# Mutations in a minibinder against a putative Se/S carrier protein-like domain

The surface covered by the binder consisted of a helix, neighbouring strands and a little adjoining loop, with charged side chains alongside hydrophobic ones. It belonged to a putative Se/S carrier protein-like domain-containing protein from Eubacteriales.

Target sequence, possibly a single domain: MTEEFCIAAFRSRQQVMAFERDLRQHGVRASVMITPRAVAMGCGLSVRIEREDLRRAVQVYRATNPGNLIGFYDVWQEPTGRTTVRPAGIE

Starting binder, 66 residues: QPAFYDEQEYLQAILRLFERGEIRYENLSDEEMDRVMDYFLDNMEKFAGSEETLRKEMEKVFEALQ

The predicted pose of the binder on its target:
């Protein structure tokens, strides 16, 4: 079964950790994960966000104004290991 | 016998030990965080087979940062 989720990619690991903490403090489920290889950018770590929570995560991002964000991405990960990544529509 | 079968599980173990050790990682500079994370991720083969070994090394590294 293909797994769908979002990530927030940052230029520094410290900002990844800080944003994950900010999301949790605002009641948004979040975790730190190793960035999928198909996302060929960032510091190697990303914030994993459930797709249903993306809008709230973007609101937290805008309210806390963290630096170093590269972007939000949609990720589809197949059981076979195939990974597809696209920039998320965060309007 | 805890075993870490991939990088994602190993990462989660590192992060949980940070929190259980009351290590305030938000106080680390970007450079300190990069050094610590590079060290543990580059040495997964040394530490992934034993949570106790990982914990002992993390305690040593963070005492050196104090």
């Amino acid at each position: 079964m293909t797994e769908e989720f979002c990530i927030a990619a940052f230029r520094s690991r410290q900002q990844v950790m800080a944003f994950e903490r900010d999301l949790r403090q605002h009641g948004v489920r979040a975790s730190v994960m190793i960035t999928p290889r198909a996302v060929a950018m960032g510091c190697g770590l990303s914030v994993r966000i459930e797709r249903e929570d993306l809008r709230r995560a973007v609101q937290v991002y805008r309210a806390t104004n963290p630096g170093n964000l590269i972007g939000f991405y949609d990720v589809w990960q197949e059981p076979t290991g195939r990974t597809t990544v696209r920039p998320a529509g965060i309007e | 016998q805890p075993a870490f079968y991939d990088e994602q599980e190993y990462l989660q173990a590192i992060l949980r030990l940070f929190e259980r050790g009351e290590i305030r990682y938000e106080n680390l500079s970007d450079e300190e965080m990069d050094r610590v994370m590079d060290y543990f991720l580059d040495n997964m083969e040394k530490f992934a087979g034993s949570e106790e070994t990982l914990r002992k090394e993390m305690e040593k590294v963070f005492e050196a940062l104090q």

Structures were modelled, and each mutation's effect on binding was computed rather than measured. Every mutant was made from, and compared with, the best design so far, called the template.

Initially, the binder's first helix lay against target Val32, Met33, Ile34 and Leu45 and reached Met17 and Arg24. The following loop and second helix met target Arg13, Gln14 and Met17.

## Met33 to Arg

Changing binder Met33 to Arg was expected to hurt. From the second helix, methionine had rested against target Gln14 and Met17, where a charge was probably hard to accommodate. The mutant could not be placed reliably.

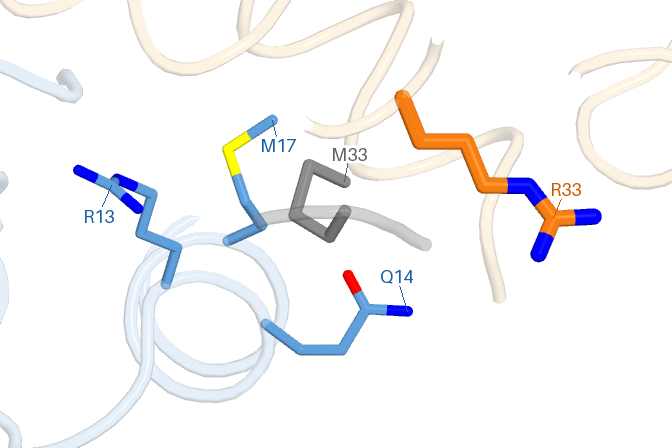
Binder Met33 (gray) to Arg (orange), overlaid on the template's pose, with target Arg13, Gln14 and Met17 (blue). The close-ups each come from a single predicted structure, whose polar contacts are dashed; the discussion ignores those that don't recur across predictions.

## Asp30 to Tyr

Asp30 to Tyr gave a predicted loss. This second-helix aspartate had only grazed target Ser12 and Gln14. A bulky ring may have crowded that edge, although the mutant's position was too uncertain to tell.

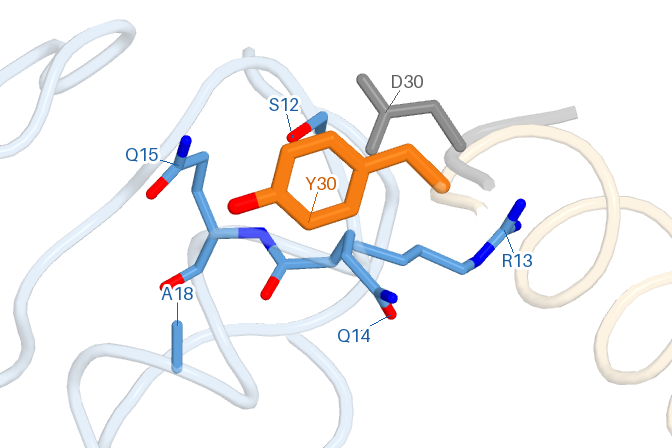
Asp30 to Tyr, overlaid near target Ser12, Arg13 and Gln14.

## Gln8 to Phe

Replacing Gln8 with Phe was expected to hurt. In the first helix, glutamine had touched target Met33 and Ile34 and hydrogen-bonded to the Ile34 backbone. A phenyl ring cannot make that bond, which may explain why no dependable binding mode emerged.

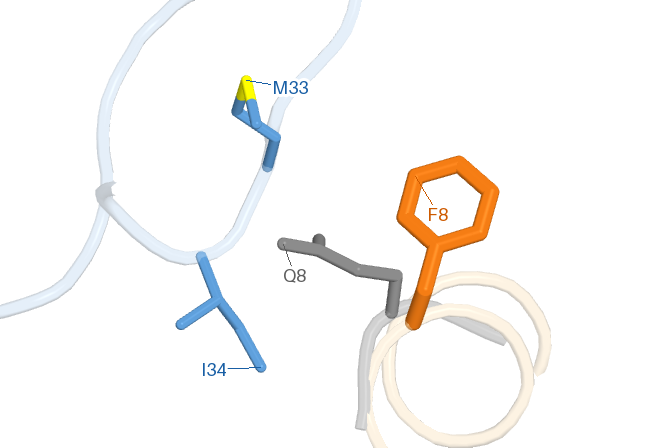
Gln8 to Phe, overlaid beside target Met33 and Ile34.

## Leu15 to Val

Leu15 to Val brought a predicted gain and was carried forward. Leucine, in the first helix, had contacted target Met17 and Val32. Valine kept only Val32, while binder Phe18 took up contact with Met17. Binder Gln8 switched its hydrogen bond from the backbone of target Ile34 to that of Val32. The shorter side chain perhaps let the helix settle better, despite bringing binder Glu19 near the similarly charged target Glu20.

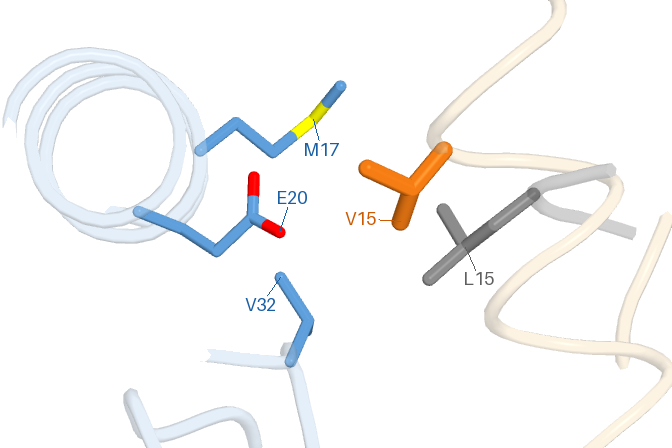
Leu15 to Val, with target Met17, Glu20 and Val32.

## Met33 to Tyr

A large predicted loss followed the mutation of binder Met33 to Tyr. Flexible methionine had fitted against target Gln14 and Met17, whereas the mutant had no trustworthy placement. Together with the arginine result, this suggested little tolerance for larger, more polar side chains.

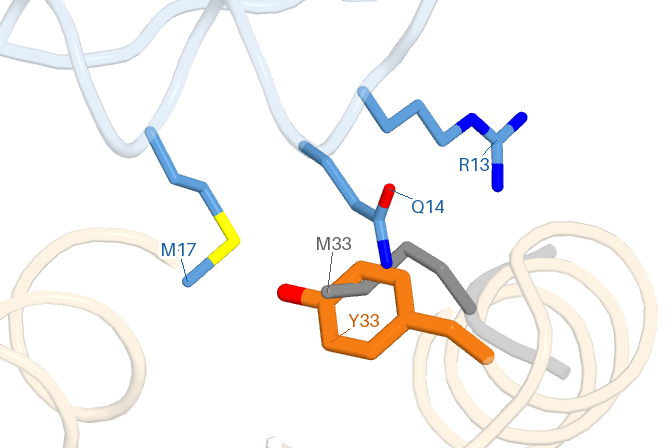
Binder Met33 to Tyr, overlaid near target Arg13, Gln14 and Met17.

## Gln12 to Trp

Gln12 to Trp was expected to hurt severely. This first-helix glutamine had hydrogen-bonded to the backbone of target Val32. The new contacts were uncertain, but a large indole probably could not approach the strand as the slender amide had.

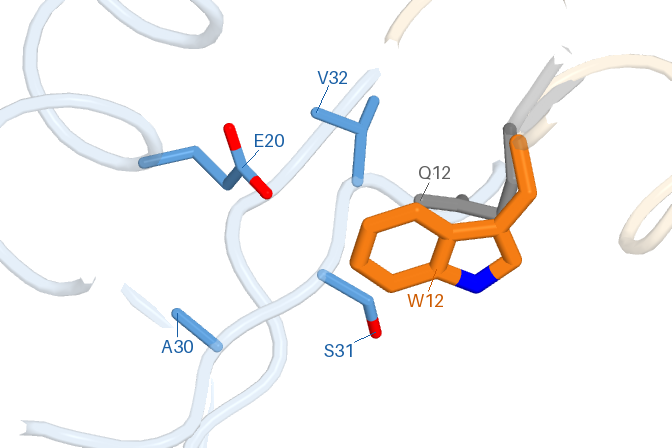
Gln12 to Trp, overlaid beside target Glu20, Ala30, Ser31 and Val32.

## Met37 to Phe

Met37 to Phe left predicted binding about the same and was not kept. Methionine, in the second helix, had leaned on target Arg13, and phenylalanine also reached Met17 and Leu45. The backbone of binder Ser29 gained a hydrogen bond to target Gln14, yet the added contacts brought no evident advantage.

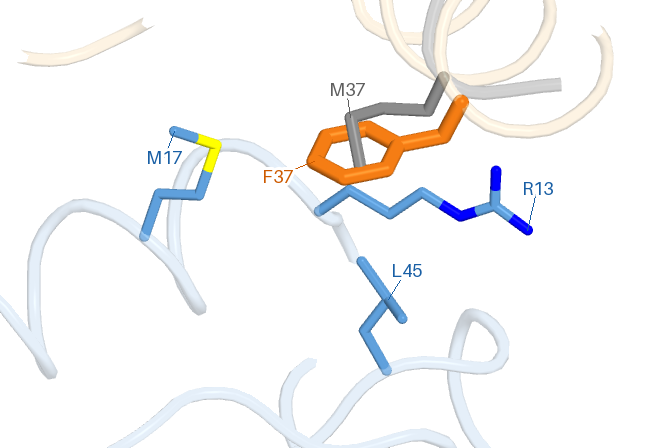
Met37 to Phe, with target Arg13, Met17 and Leu45.

## Glu19 to Asn

Glu19 to Asn produced a large predicted loss. The first-helix glutamate had formed a salt bridge with target Arg24 while lying near Glu20. With neutral asparagine, the complex could not be modelled confidently. The attraction may have outweighed the repulsion, and asparagine also tends to suit helices less well.

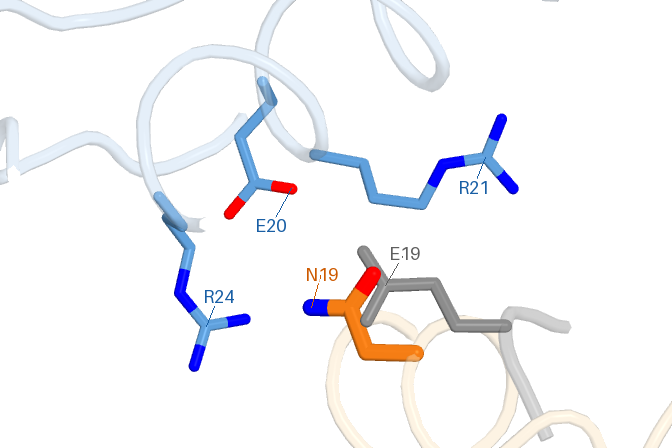
Glu19 to Asn, overlaid near target Glu20, Arg21 and Arg24.

## Arg16 to Glu

Arg16 to Glu was predicted to be roughly neutral, so the template stood. From the first helix, arginine had paired with target Glu20 but sat near positive Arg24. Glutamate made no lasting contact, so losing an attraction and a repulsion may have balanced out. Binder Ser29 gained a backbone hydrogen bond to target Gln14, while binder Glu19 lost its bridge to target Arg24. That bridge alone therefore seemed insufficient to explain the preceding result.

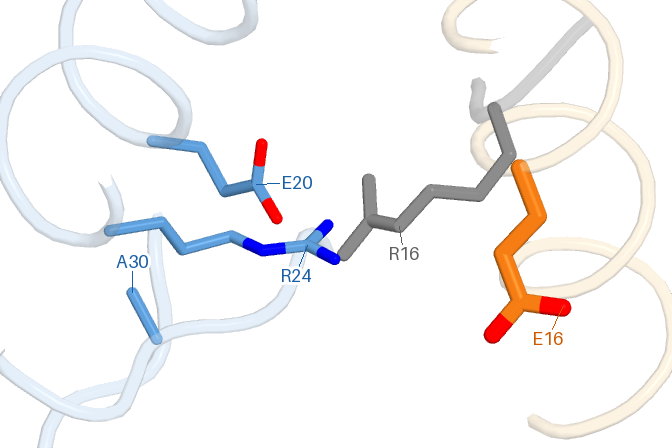
Arg16 to Glu, with target Glu20, Arg24 and Ala30.

## Glu7 to Met, Leu11 to Tyr and Asp38 to Glu

Together, Glu7 to Met, Leu11 to Tyr and Asp38 to Glu were expected to hurt greatly. In the first helix, Glu7 had touched target Ile34, and Leu11 had nestled against target Val32, Met33 and Leu45. In the second, Asp38 had paired with target Arg13. Crowding or a displaced salt bridge was plausible, but the mutant's pose was unreliable and no single mutation could be blamed.

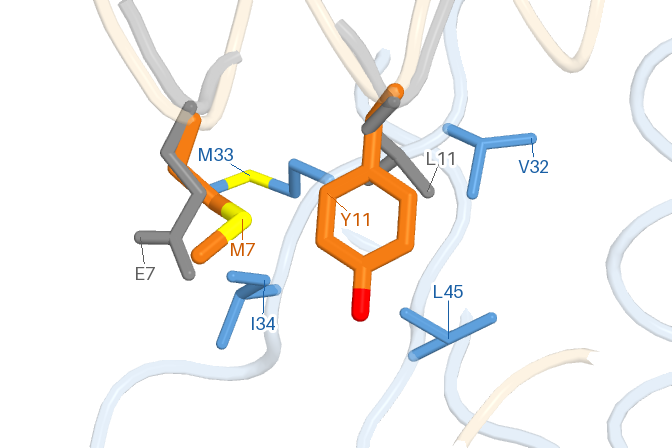
Leu11 to Tyr and Glu7 to Met, overlaid beside target Val32, Met33, Ile34 and Leu45.

## Leu11 to Lys

Leu11 to Lys caused a large predicted loss. No convincing complex emerged, probably because lysine brought a charge to the hydrophobic patch that leucine had covered, formed by target Val32, Met33 and Leu45.

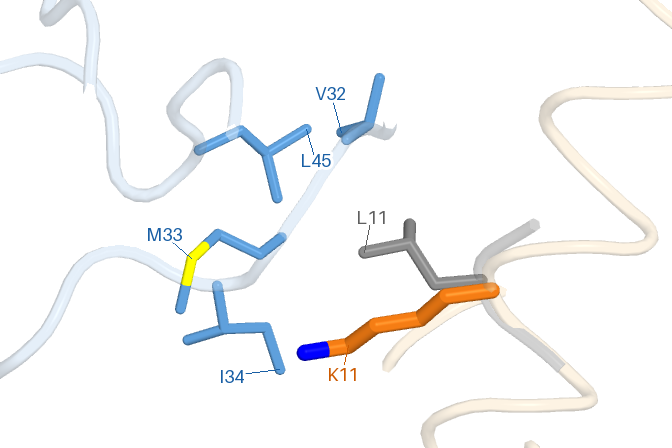
Leu11 to Lys, overlaid near target Val32, Met33, Ile34 and Leu45.

## Leu11 to Ile

Changing Leu11 to Ile was expected to hurt badly. This mutant also lacked a dependable fit against the patch. Isoleucine matches leucine in size and hydrophobicity but branches nearer the backbone, so shape appeared to matter as well.

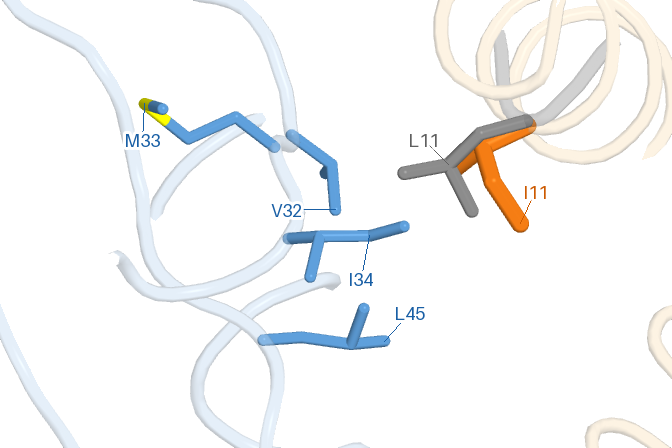
Leu11 to Ile, overlaid beside target Val32, Met33, Ile34 and Leu45.

## Glu26 to Arg

Glu26 to Arg yielded a large predicted gain, and the mutant became the template. The loop glutamate had formed a salt bridge with target Arg21, whereas arginine had no persistent partner. Binder Met37 gained contact with target Met17, while binder Tyr25 lost both its Met17 contact and its backbone hydrogen bond to target Gln14. These changes did not readily explain the gain.

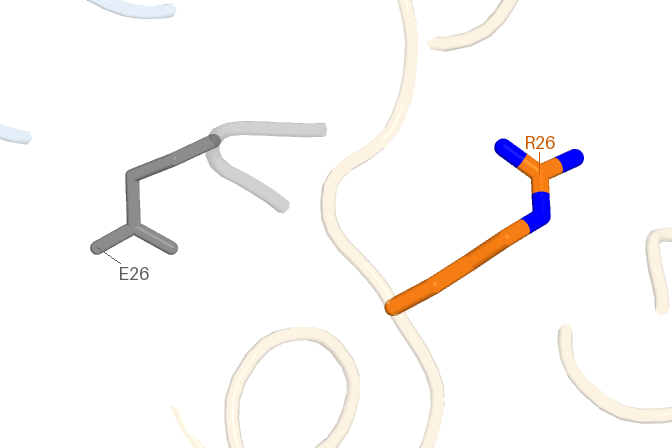
Glu26 to Arg, with the earlier binder overlaid on the new pose and no target residue near enough to draw.

## Ala13 to Gly, Asp34 to Asn and Glu63 to Ala

Combining Ala13 to Gly, Asp34 to Asn and Glu63 to Ala led to a large predicted loss. In the second helix, Asp34's salt bridge with target Arg13 gave way to a hydrogen bond and packing. Binder positions 13 and 63, in the first and third helices, had no stable target contact before or after. Lost charge pairing or a helix loosened by glycine could have contributed, but the effects were not separated.

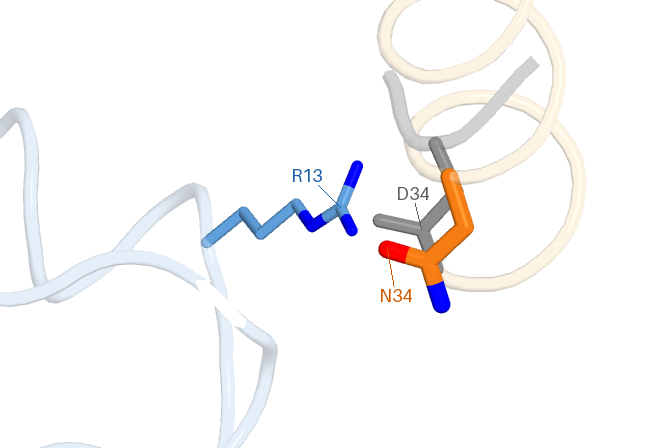
Asp34 to Asn, with target Arg13.

## Met37 to Phe on the Arg26 template

Met37 to Phe was now expected to hurt. Methionine already touched target Arg13 and Met17, so the ring added only Leu45, while binder Glu22 gained a salt bridge with target Arg21. The contacts left the loss unexplained, but the mutation's effect evidently depended on its background.

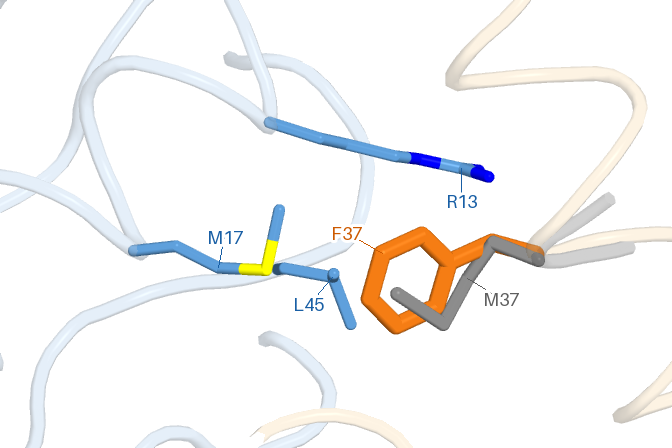
Met37 to Phe, beside target Arg13, Met17 and Leu45.

## Phe18 to Leu

A predicted loss accompanied Phe18 to Leu. The first-helix ring had rested on target Met17, which leucine scarcely reached. Binder Glu7 gained contact with target Ile34, and binder Asp30 a hydrogen bond to target Ser12, apparently without compensating.

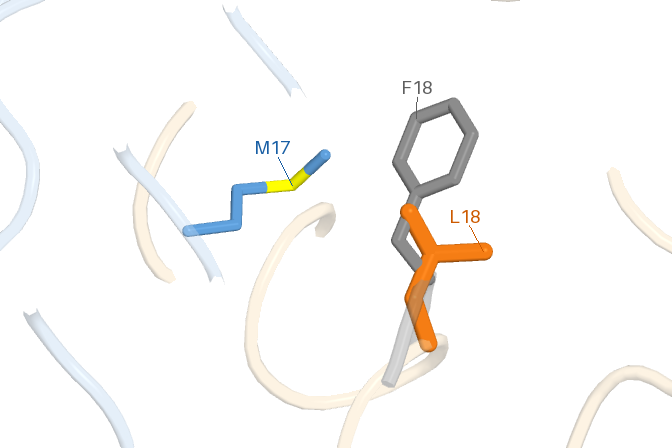
Phe18 to Leu, with target Met17.

## Phe18 to Leu, Gly21 to Pro and Met33 to Leu

Jointly, the binder mutations Phe18 to Leu, Gly21 to Pro and Met33 to Leu were expected to help, and all were kept. Leu18 now maintained the contact with target Met17, although binder Met37 lost its own. Leu33 retained methionine's contacts with target Gln14 and Met17 and added Arg13. Pro21, like glycine, made no sustained contact but may have stiffened the loop. Binder Glu7 and Gln12 gained packing against target Ile34 and Ser31, respectively, and binder Tyr25 recovered its backbone bond to target Gln14. Since Leu18 alone had been unfavorable, the gain presumably required one or both accompanying mutations.

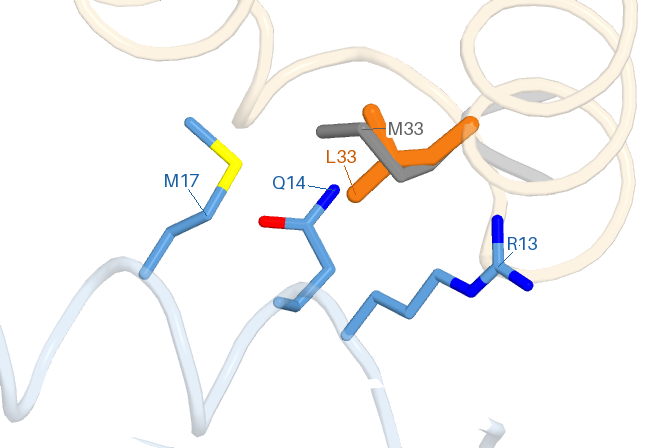
Binder Met33 to Leu, with target Arg13, Gln14 and Met17.

## The resulting design and the target's preferences

This last mutant was the best overall, with a large predicted gain over the start and a confidently modelled interface. It carried Val15, Leu18, Pro21, Arg26 and Leu33.

Final sequence: QPAFYDEQEYLQAIVRLLERPEIRYRNLSDEELDRVMDYFLDNMEKFAGSEETLRKEMEKVFEALQ

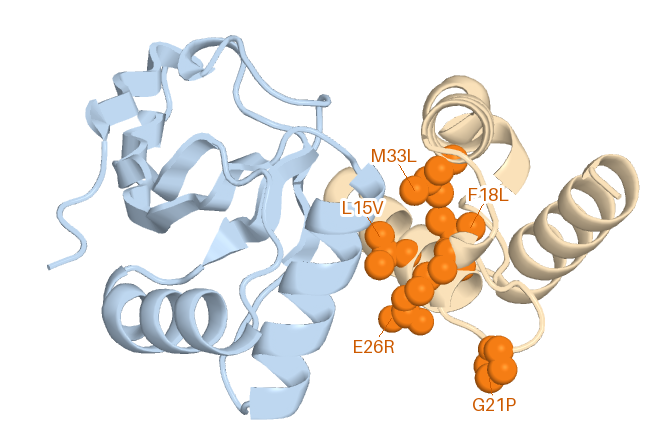
The whole final complex, with the target pale blue, the binder pale orange and side chains differing from the start as orange spheres.

Along the target's strands, the predictions favored leucine at binder position 11, against target Val32, Met33 and Leu45, flanked by glutamines at 8 and 12 that bonded to the target backbone. Around target Met17, they favored modest aliphatic side chains on the binder: Val15, and Leu18 with Leu33 when introduced alongside Pro21. Binder Asp34 and Asp38 supplied negative charge to target Arg13, with binder Met37 packed beside it, while binder Glu19 faced target Arg24. Arginine was preferred to glutamate at loop position 26, despite ending near target Arg21.

The predictions argued against aromatic replacements at binder positions 8, 12, 30 and 33, positive charge at 11 or 33, isoleucine at 11 and asparagine at 19. Overall, they favored well-fitted shape and preserved polar partners over bulk that merely added contacts.